Designing a minibinder for a YdcH family protein

The target is a YdcH family protein from a Deltaproteobacteria bacterium, and the sequence used may be just one domain of it.

Target sequence: MQAITGSTDTSITQLRDEAHRLRAEHSELKQRLGDLNGRVYLSPAEELEKKNLQKMKLAKKDRIAFLESNYGL

Starting binder, 88 residues: SNEALRVILPEEVRDEAEKVGEKNPELLRIIGFMYAMPEYRAAAIKLLKALADPKKAKKGIEDFAEEFGDDDAEERAERLNEALKKQN

Predicted structure:
Amino acid sequence: MQAITGSTDTSITQLRDEAHRLRAEHSELKQRLGDLNGRVYLSPAEELEKKNLQKMKLAKKDRIAFLESNYGL
Amino acid sequence: SNEALRVILPEEVRDEAEKVGEKNPELLRIIGFMYAMPEYRAAAIKLLKALADPKKAKKGIEDFAEEFGDDDAEERAERLNEALKKQN
Repeated sequence: MQAITGSTDTSITQLRDEAHRLRAEHSELKQRLGDLNGRVYLSPAEELEKKNLQKMKLAKKDRIAFLESNYGL
Repeated sequence: SNEALRVILPEEVRDEAEKVGEKNPELLRIIGFMYAMPEYRAAAIKLLKALADPKKAKKGIEDFAEEFGDDDAEERAERLNEALKKQN
């Protein structure tokens, strides 16, 4: 029995799938933010979107770092 | 207490980590995520030391944001400031 979990091997498979998904999502957010950051002017709606994208991107970066550090994923 | 954080902060800052975490667990959690990333490890230690001193906390966050200067650092600084503000 693996001592690392309060759940089954399914949890490890789910974490691996999550890491793959998060990396793809993070890459998409980084690209979208790059587009917004390249503009001289942003509308109020675009400024709000930029802020929301920044928050989403950071949350995914943190979760990826956690998975890499603790599970090697 | 925070099992989601499996990063062991170095003994050098054990006292600071205890002080910060006791009053503001969210600040310690954010620092833990940073320490897990090699590029932020030294900055995480510097921030933790600043956060342990109420007089230096705000400037420490500002210095971090200025030093790194990217979207991620800007958002981390905002989260740190929000957590610090709730402590007041």

The site is helical, taking in the target's Leu33, Asn37 and much of the stretch from Lys50 to Asn70. All structures and binding outcomes here come from computation, and none has been measured.

Each candidate makes one or more swaps in the incumbent, the best design so far, and is compared with it. Swaps always refer to binder positions. The first incumbent is the starting binder, which has no reliable modelled placement on the target.

Candidate 1. What does F33L/E39K/R76Y do, with one swap each in helices 2, 3 and 5? Prediction: affinity is about the same. The binder trades an aromatic ring for leucine, reverses a charge and replaces arginine with tyrosine, but still cannot be placed reliably. There are no contacts to interpret, and the starting binder stays.

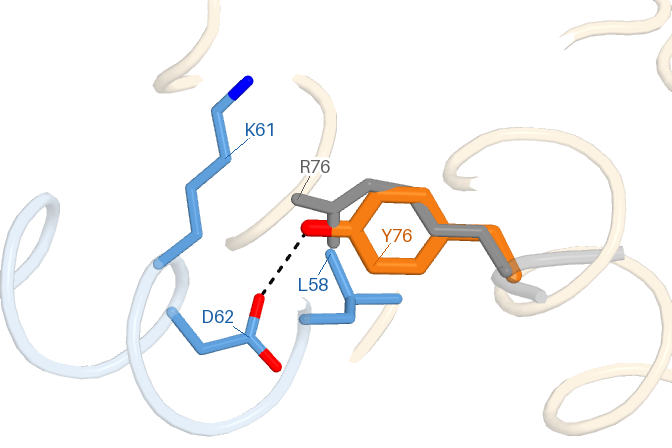
R76Y near the target's Leu58, Lys61 and Asp62, with old side chains gray, new ones orange and target residues blue. Dashes in these pictures mark polar contacts in a single prediction; a bond that most other predictions lack is treated as absent in the text.

Candidate 2. What if R76Y comes with a loop swap and a helix 3 swap, as M37S/A42E/R76Y? Prediction: affinity rises sharply, giving a new incumbent. The binder now has a defined position. Its Tyr76 rests against the target's Leu58 and hydrogen-bonds to Asp62, a natural job for a ring tipped with a hydroxyl. Binder Ser37 only grazes the target's Lys61, and Glu42 makes no lasting contact. Tyrosine is a tempting explanation, but it brought no gain in candidate 1, so the credit belongs to the combination.

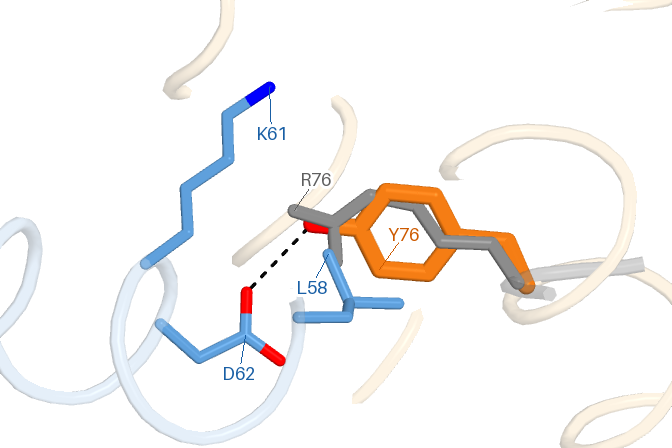
R76Y with the target's Leu58, Lys61 and Asp62.

Candidate 3. How does F33S, in helix 2, fare on its own? Prediction: affinity falls steeply. In the incumbent, Phe33 lies against the target's Asp62. With serine there, the binder loses its reliable placement. The large ring probably supplies a contact surface, or supports the binder's fold, in a way that a small polar side chain cannot.

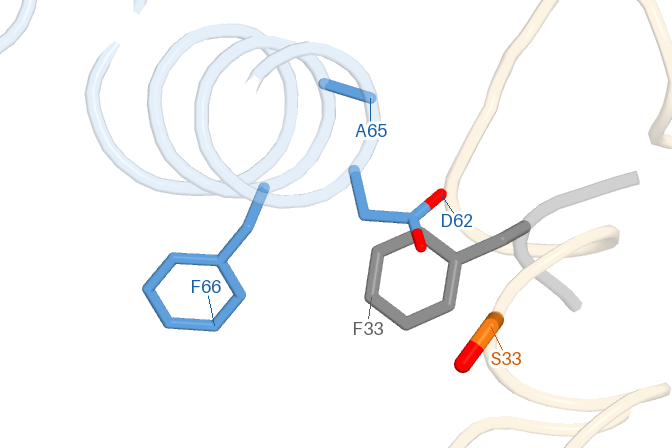
F33S with the target's Asp62, Ala65 and Phe66.

Candidate 4. What happens when helix 3 changes too, in F33S/A44G? Prediction: affinity is far lower than the incumbent's. Phe33's contact with the target's Asp62 goes, and the binding position is again uncertain. Binder Ala44 had no lasting target contact. Glycine tends to loosen helices, but F33S alone is enough for a drop like this.

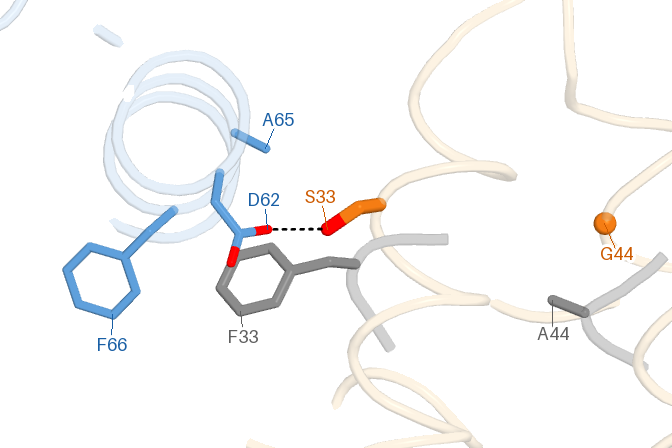
F33S and A44G, shown with the target's Asp62, Ala65 and Phe66.

Candidate 5. What follows from removing two negative charges from helix 5 with E74L/E78Q? Prediction: a large fall in affinity. Binder Glu74 hydrogen-bonded to the target's Gln54, while Leu74 holds no lasting contact. Glu78 formed salt bridges with the target's Lys51 and Lys55, which neutral Gln78 only brushes. Losing these polar links together plausibly accounts for the cost, though the share of each is unknown.

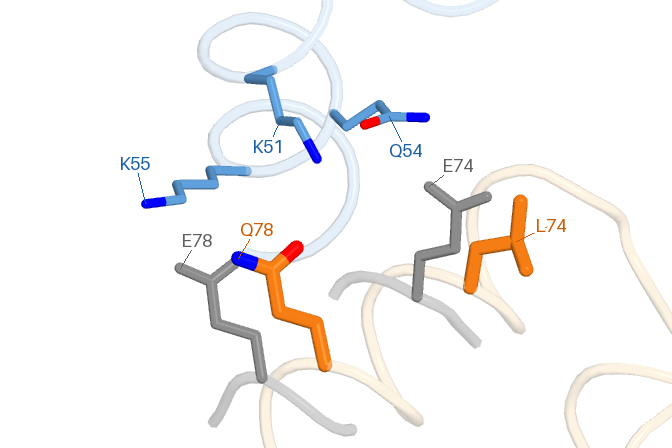
E78Q and E74L with the target's Lys51, Gln54 and Lys55.

Candidate 6. How does Y40R/E75R/E78W, in helices 3 and 5, compare? Prediction: affinity drops a long way. No dependable placement remains. Binder Tyr40 lightly touched the target's Lys61, Glu75 lay against Lys55 and Leu58 with a salt bridge to the lysine, and Glu78 paired with Lys51 and Lys55. Adding two arginines while removing two acids probably suits this lysine-rich surface poorly, and tryptophan's bulk may add to the trouble.

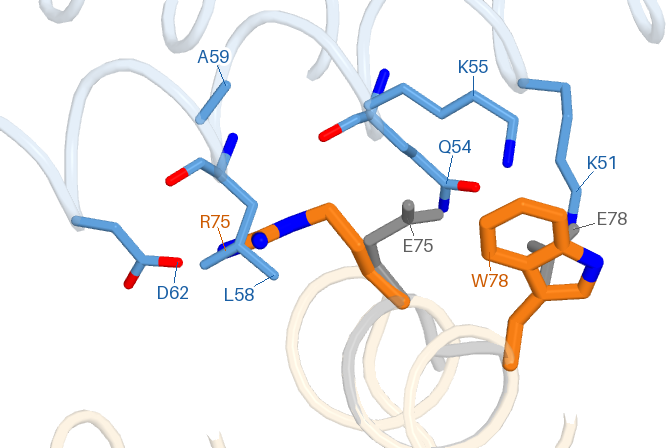
E75R and E78W laid onto the incumbent's pose, with the target's Lys51, Gln54, Lys55 and Leu58.

Candidate 7. What does shortening one helix 5 side chain with E78D do? Prediction: affinity is higher, and this candidate becomes the incumbent. Asp78 keeps the salt bridge to the target's Lys51 but gives up the one to Lys55. Elsewhere, binder Asp71 gains contact with the target's Leu33. The shorter acid may let the helix settle a little differently, which could be worth more than the lost bridge.

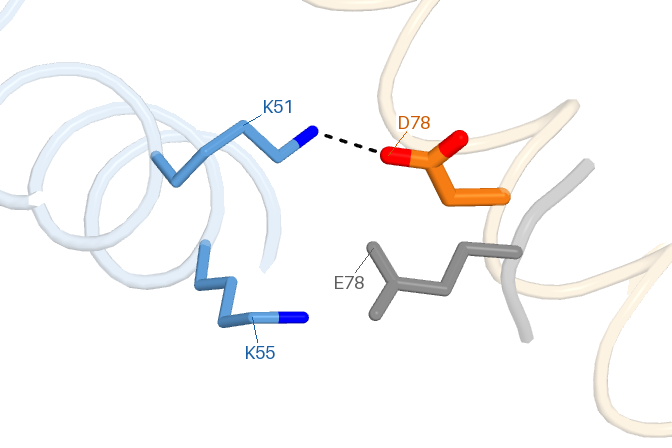
E78D with the target's Lys51 and Lys55.

Candidate 8. With Asp78 in place, what is the effect of F33S? Prediction: affinity is much lower. This time the binder can be placed, and Ser33 makes only glancing contact with the target's Asp62. Near the binder's N-terminus, Glu3 loses a salt bridge to the target's Arg63, and Leu5 loses contact with Phe66. This suggests that Phe33 also helps position neighbouring parts of the interface.

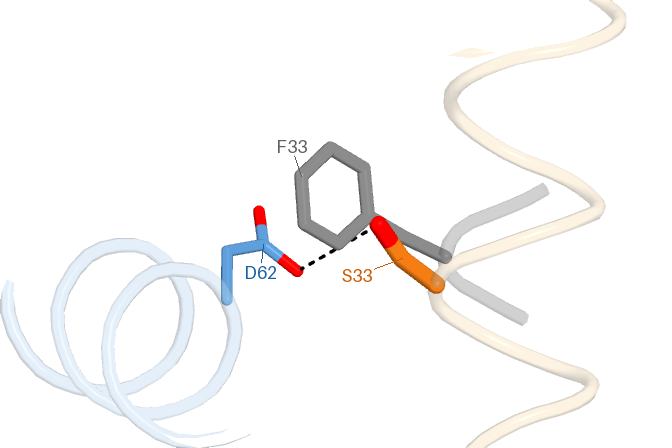
F33S beside the target's Asp62.

Candidate 9. What comes of F33E/S37D/E39K, running from helix 2 through a loop into helix 3? Prediction: affinity falls heavily. The binder has no trustworthy position. Glu33 would put a negative charge where the ring met the target's Asp62, and Lys39 replaces a glutamate that formed a salt bridge with the target's Lys61. Both could bring like charges together. Binder Ser37 only skimmed Lys61, and the effect of aspartate there cannot be separated out.

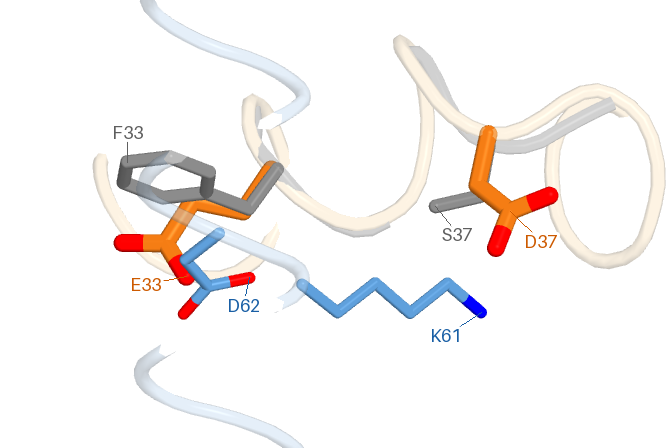
F33E and S37D laid onto the incumbent's pose, with the target's Lys61 and Asp62.

Candidate 10. How does the single helix 5 swap D71V turn out? Prediction: affinity is far lower. Binder Asp71 sat against the target's Leu33 and Gln54 and hydrogen-bonded to Asn37 and Gln54. Valine is similar in size but has no side-chain atoms for those bonds, and the placement becomes unreliable. The aspartate appears to be a polar anchor for this end of the helix.

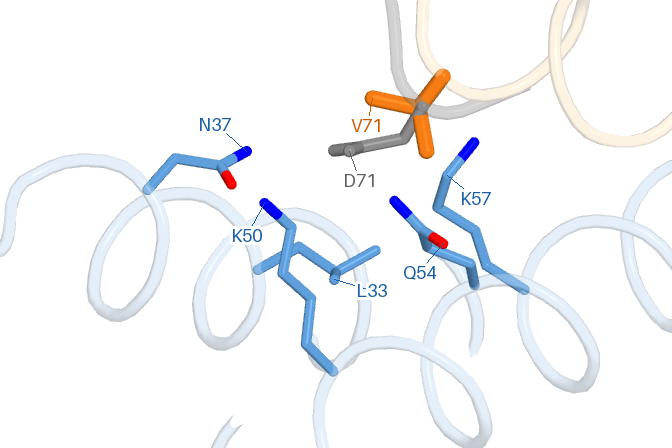
D71V with the target's Leu33, Asn37, Lys50, Gln54 and Lys57.

Candidate 11. What about F33K/E75Y, in helices 2 and 5? Prediction: a steep decline in affinity. Lysine might seem a good partner for the target's Asp62, but the binder loses its defined position. Tyr75 also replaces a glutamate that touched the target's Leu58 and paired with Lys55. Since removing Phe33 is already costly with serine, this says little about tyrosine at 75.

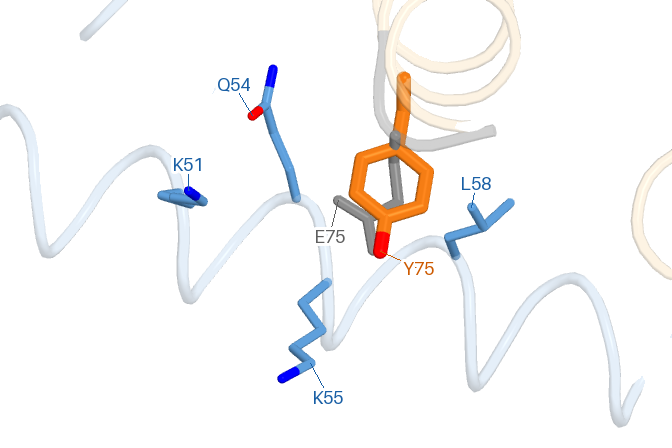
E75Y with the target's Lys51, Gln54, Lys55 and Leu58.

Candidate 12. Where does F33Q/D78E/R79F, also in helices 2 and 5, lead? Prediction: affinity falls far below the incumbent's. The placement is uncertain. Besides removing Phe33 and undoing E78D, this replaces binder Arg79, which lay along the target's Leu58 and formed a salt bridge with Asp62. Phenylalanine could cover the leucine but cannot pair with the acid. Any of the three swaps may contribute.

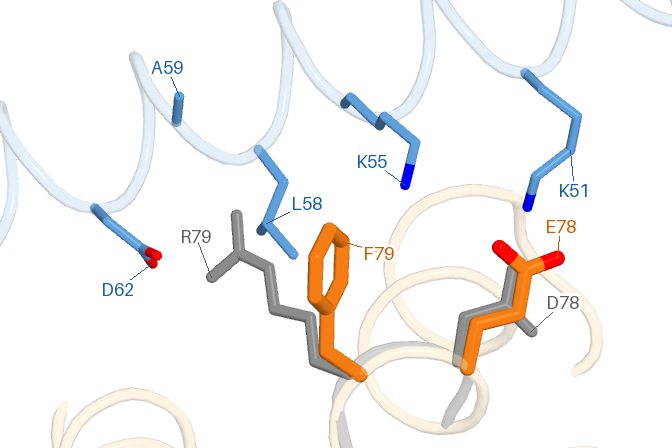
R79F and D78E laid onto the incumbent's pose, with the target's Lys51, Lys55, Leu58 and Asp62.

Candidate 13. What results from pairing a helix 1 swap with serine at 33, as D15E/F33S? Prediction: affinity is lower by a wide margin. Neither acid at binder position 15 holds a target contact. The rest mirrors candidate 8: Ser33 hardly reaches the target's Asp62, while binder Glu3 and Leu5 let go of Arg63 and Phe66. F33S is the likely cause.

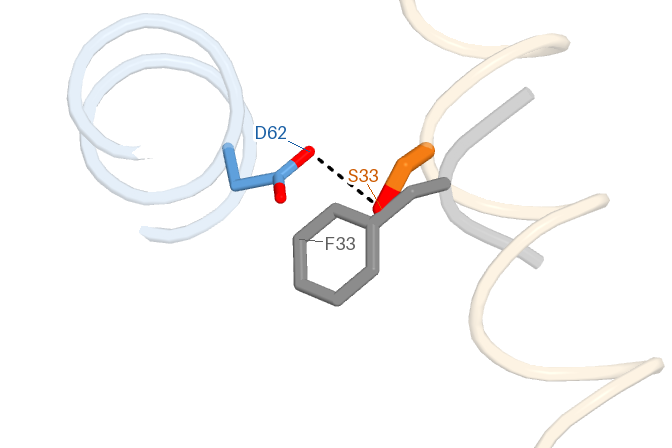
F33S next to the target's Asp62.

Candidate 14. How does E22A/R29N/G32K, in helices 1 and 2, perform? Prediction: affinity rises, and all three swaps are carried forward. None of these positions makes lasting contact with the target, before or after. Yet the binder's N-terminal loop gains backbone hydrogen bonds, from Ala4 to the target's Asn70 and from Arg6 to Ser69 and Asn70, while Glu3 loses its bridge to Arg63. The effect seems indirect. Replacing glycine may steady helix 2, for example, but the contacts do not reveal the cause.

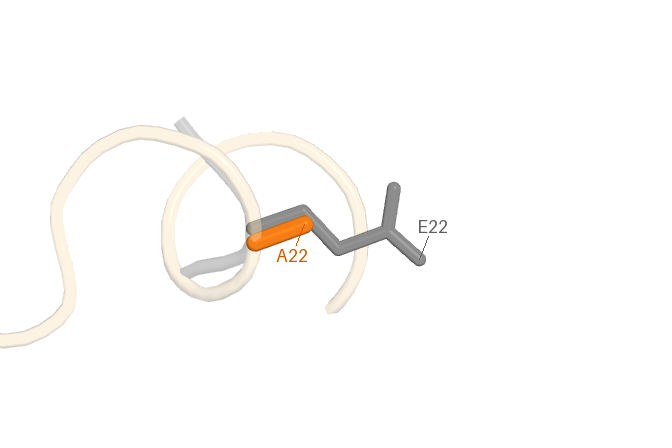
E22A, with no target residue close enough to be drawn.

Candidate 15. What is the result of R6Q/D72E, in the N-terminal loop and helix 5? Prediction: affinity drops sharply. Gln6 keeps its contact and backbone bond with the target's Asn70 but loses the bond to Ser69. Glu72 retains the aspartate's salt bridges to the target's Lys57 and Lys61 and its contact with Leu58, and also leans on Lys61. Binder Asp71, however, parts from the target's Leu33. The longer acid may nudge the helix, though these modest changes do not fully explain so large a drop.

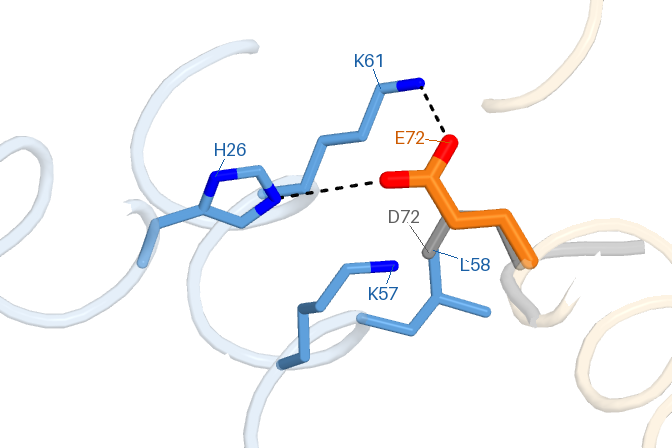
D72E with the target's His26, Lys57, Leu58 and Lys61.

Candidate 16. What happens when E74I/E75V puts two branched nonpolar residues in helix 5? Prediction: affinity is higher, making this the incumbent. Ile74 only brushes the target's Gln54, where glutamate made a hydrogen bond. Val75 gives up the salt bridge to Lys55 but nestles against Gln54, Lys55 and Leu58. Binder Asp78 also loses its bridge to the target's Lys51. A snug nonpolar fit against leucine and the carbon stems of its neighbours may outweigh these exposed polar links, although neither swap is tested alone.

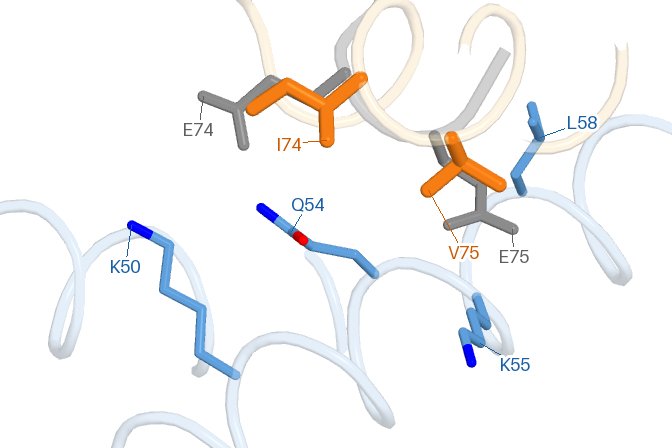
E75V and E74I with the target's Lys50, Gln54, Lys55 and Leu58.

Candidate 17. How does E3D/F33M/R79S, in the N-terminal loop and helices 2 and 5, compare? Prediction: affinity is much lower. Binder Asp3 forms a salt bridge with the target's Arg63 in place of Glu3's contact with Phe66, and Met33 still meets Asp62. Ser79 loses arginine's hold on both Leu58 and Asp62. The loop's backbone bonds to the target's Ser69 and Asn70 also vanish. These losses probably outweigh the new bridge, but no single swap can be blamed.

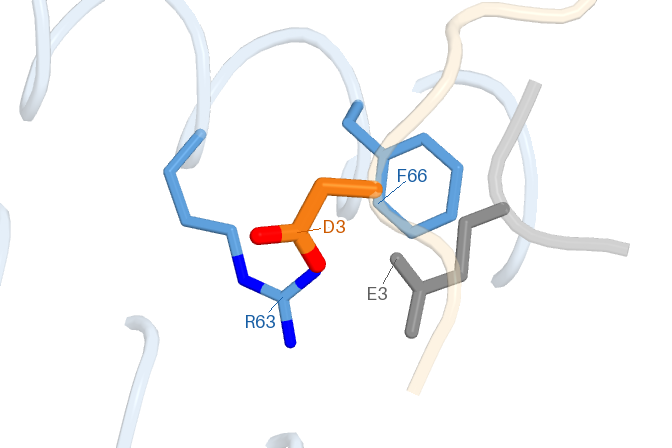
E3D with the target's Arg63 and Phe66.

The best design overall is candidate 16, which carries E22A/R29N/G32K/M37S/A42E/E74I/E75V/R76Y/E78D. Its predicted affinity is far higher than the starting binder's, and its interface is modelled with confidence.

Final sequence: SNEALRVILPEEVRDEAEKVGAKNPELLNIIKFMYASPEYREAAIKLLKALADPKKAKKGIEDFAEEFGDDDAIVYADRLNEALKKQN

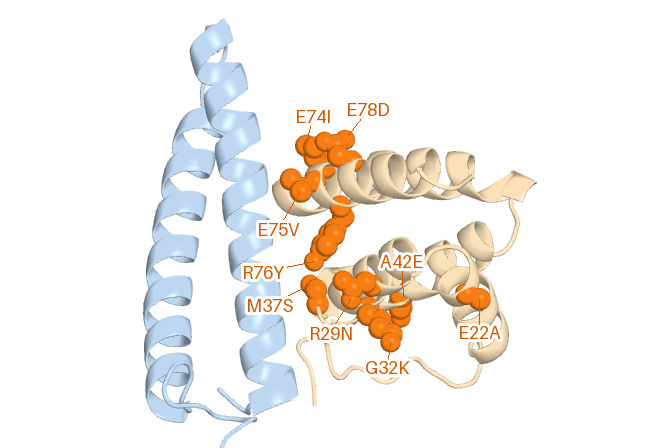
The final complex, with the target pale blue, the binder pale orange and side chains that differ from the start as orange spheres.

What does this target want from a binder? The predictions favor a helix that covers the target's Leu58 while pairing with the polar residues around it. In binder helix 5, that means an aspartate at 71 for the target's Asn37 and Gln54, and another at 72 for Lys57 and Lys61. A compact nonpolar residue fits at 75, while Tyr76 and Arg79 each touch Leu58 and bond to Asp62. Aspartate is preferred to glutamate at 78, although its salt bridge is absent from the final model.

Beyond that helix, the predictions favor phenylalanine at binder position 33, against the target's Asp62. They also favor an N-terminal loop that lays Glu3 and Leu5 on the target's Phe66 and makes backbone hydrogen bonds from Ala4 and Arg6 to the Ser69 and Asn70 region.

The clearest things to avoid are serine at 33 and valine at 71, each predicted to be costly alone. With less certainty, because the swaps came in groups, the predictions also disfavor other replacements of Phe33, removing Arg79, lengthening Asp72 and facing the target's lysines with positive charge. Keeping every salt bridge is unnecessary, since predicted affinity rises in several candidates that give one up.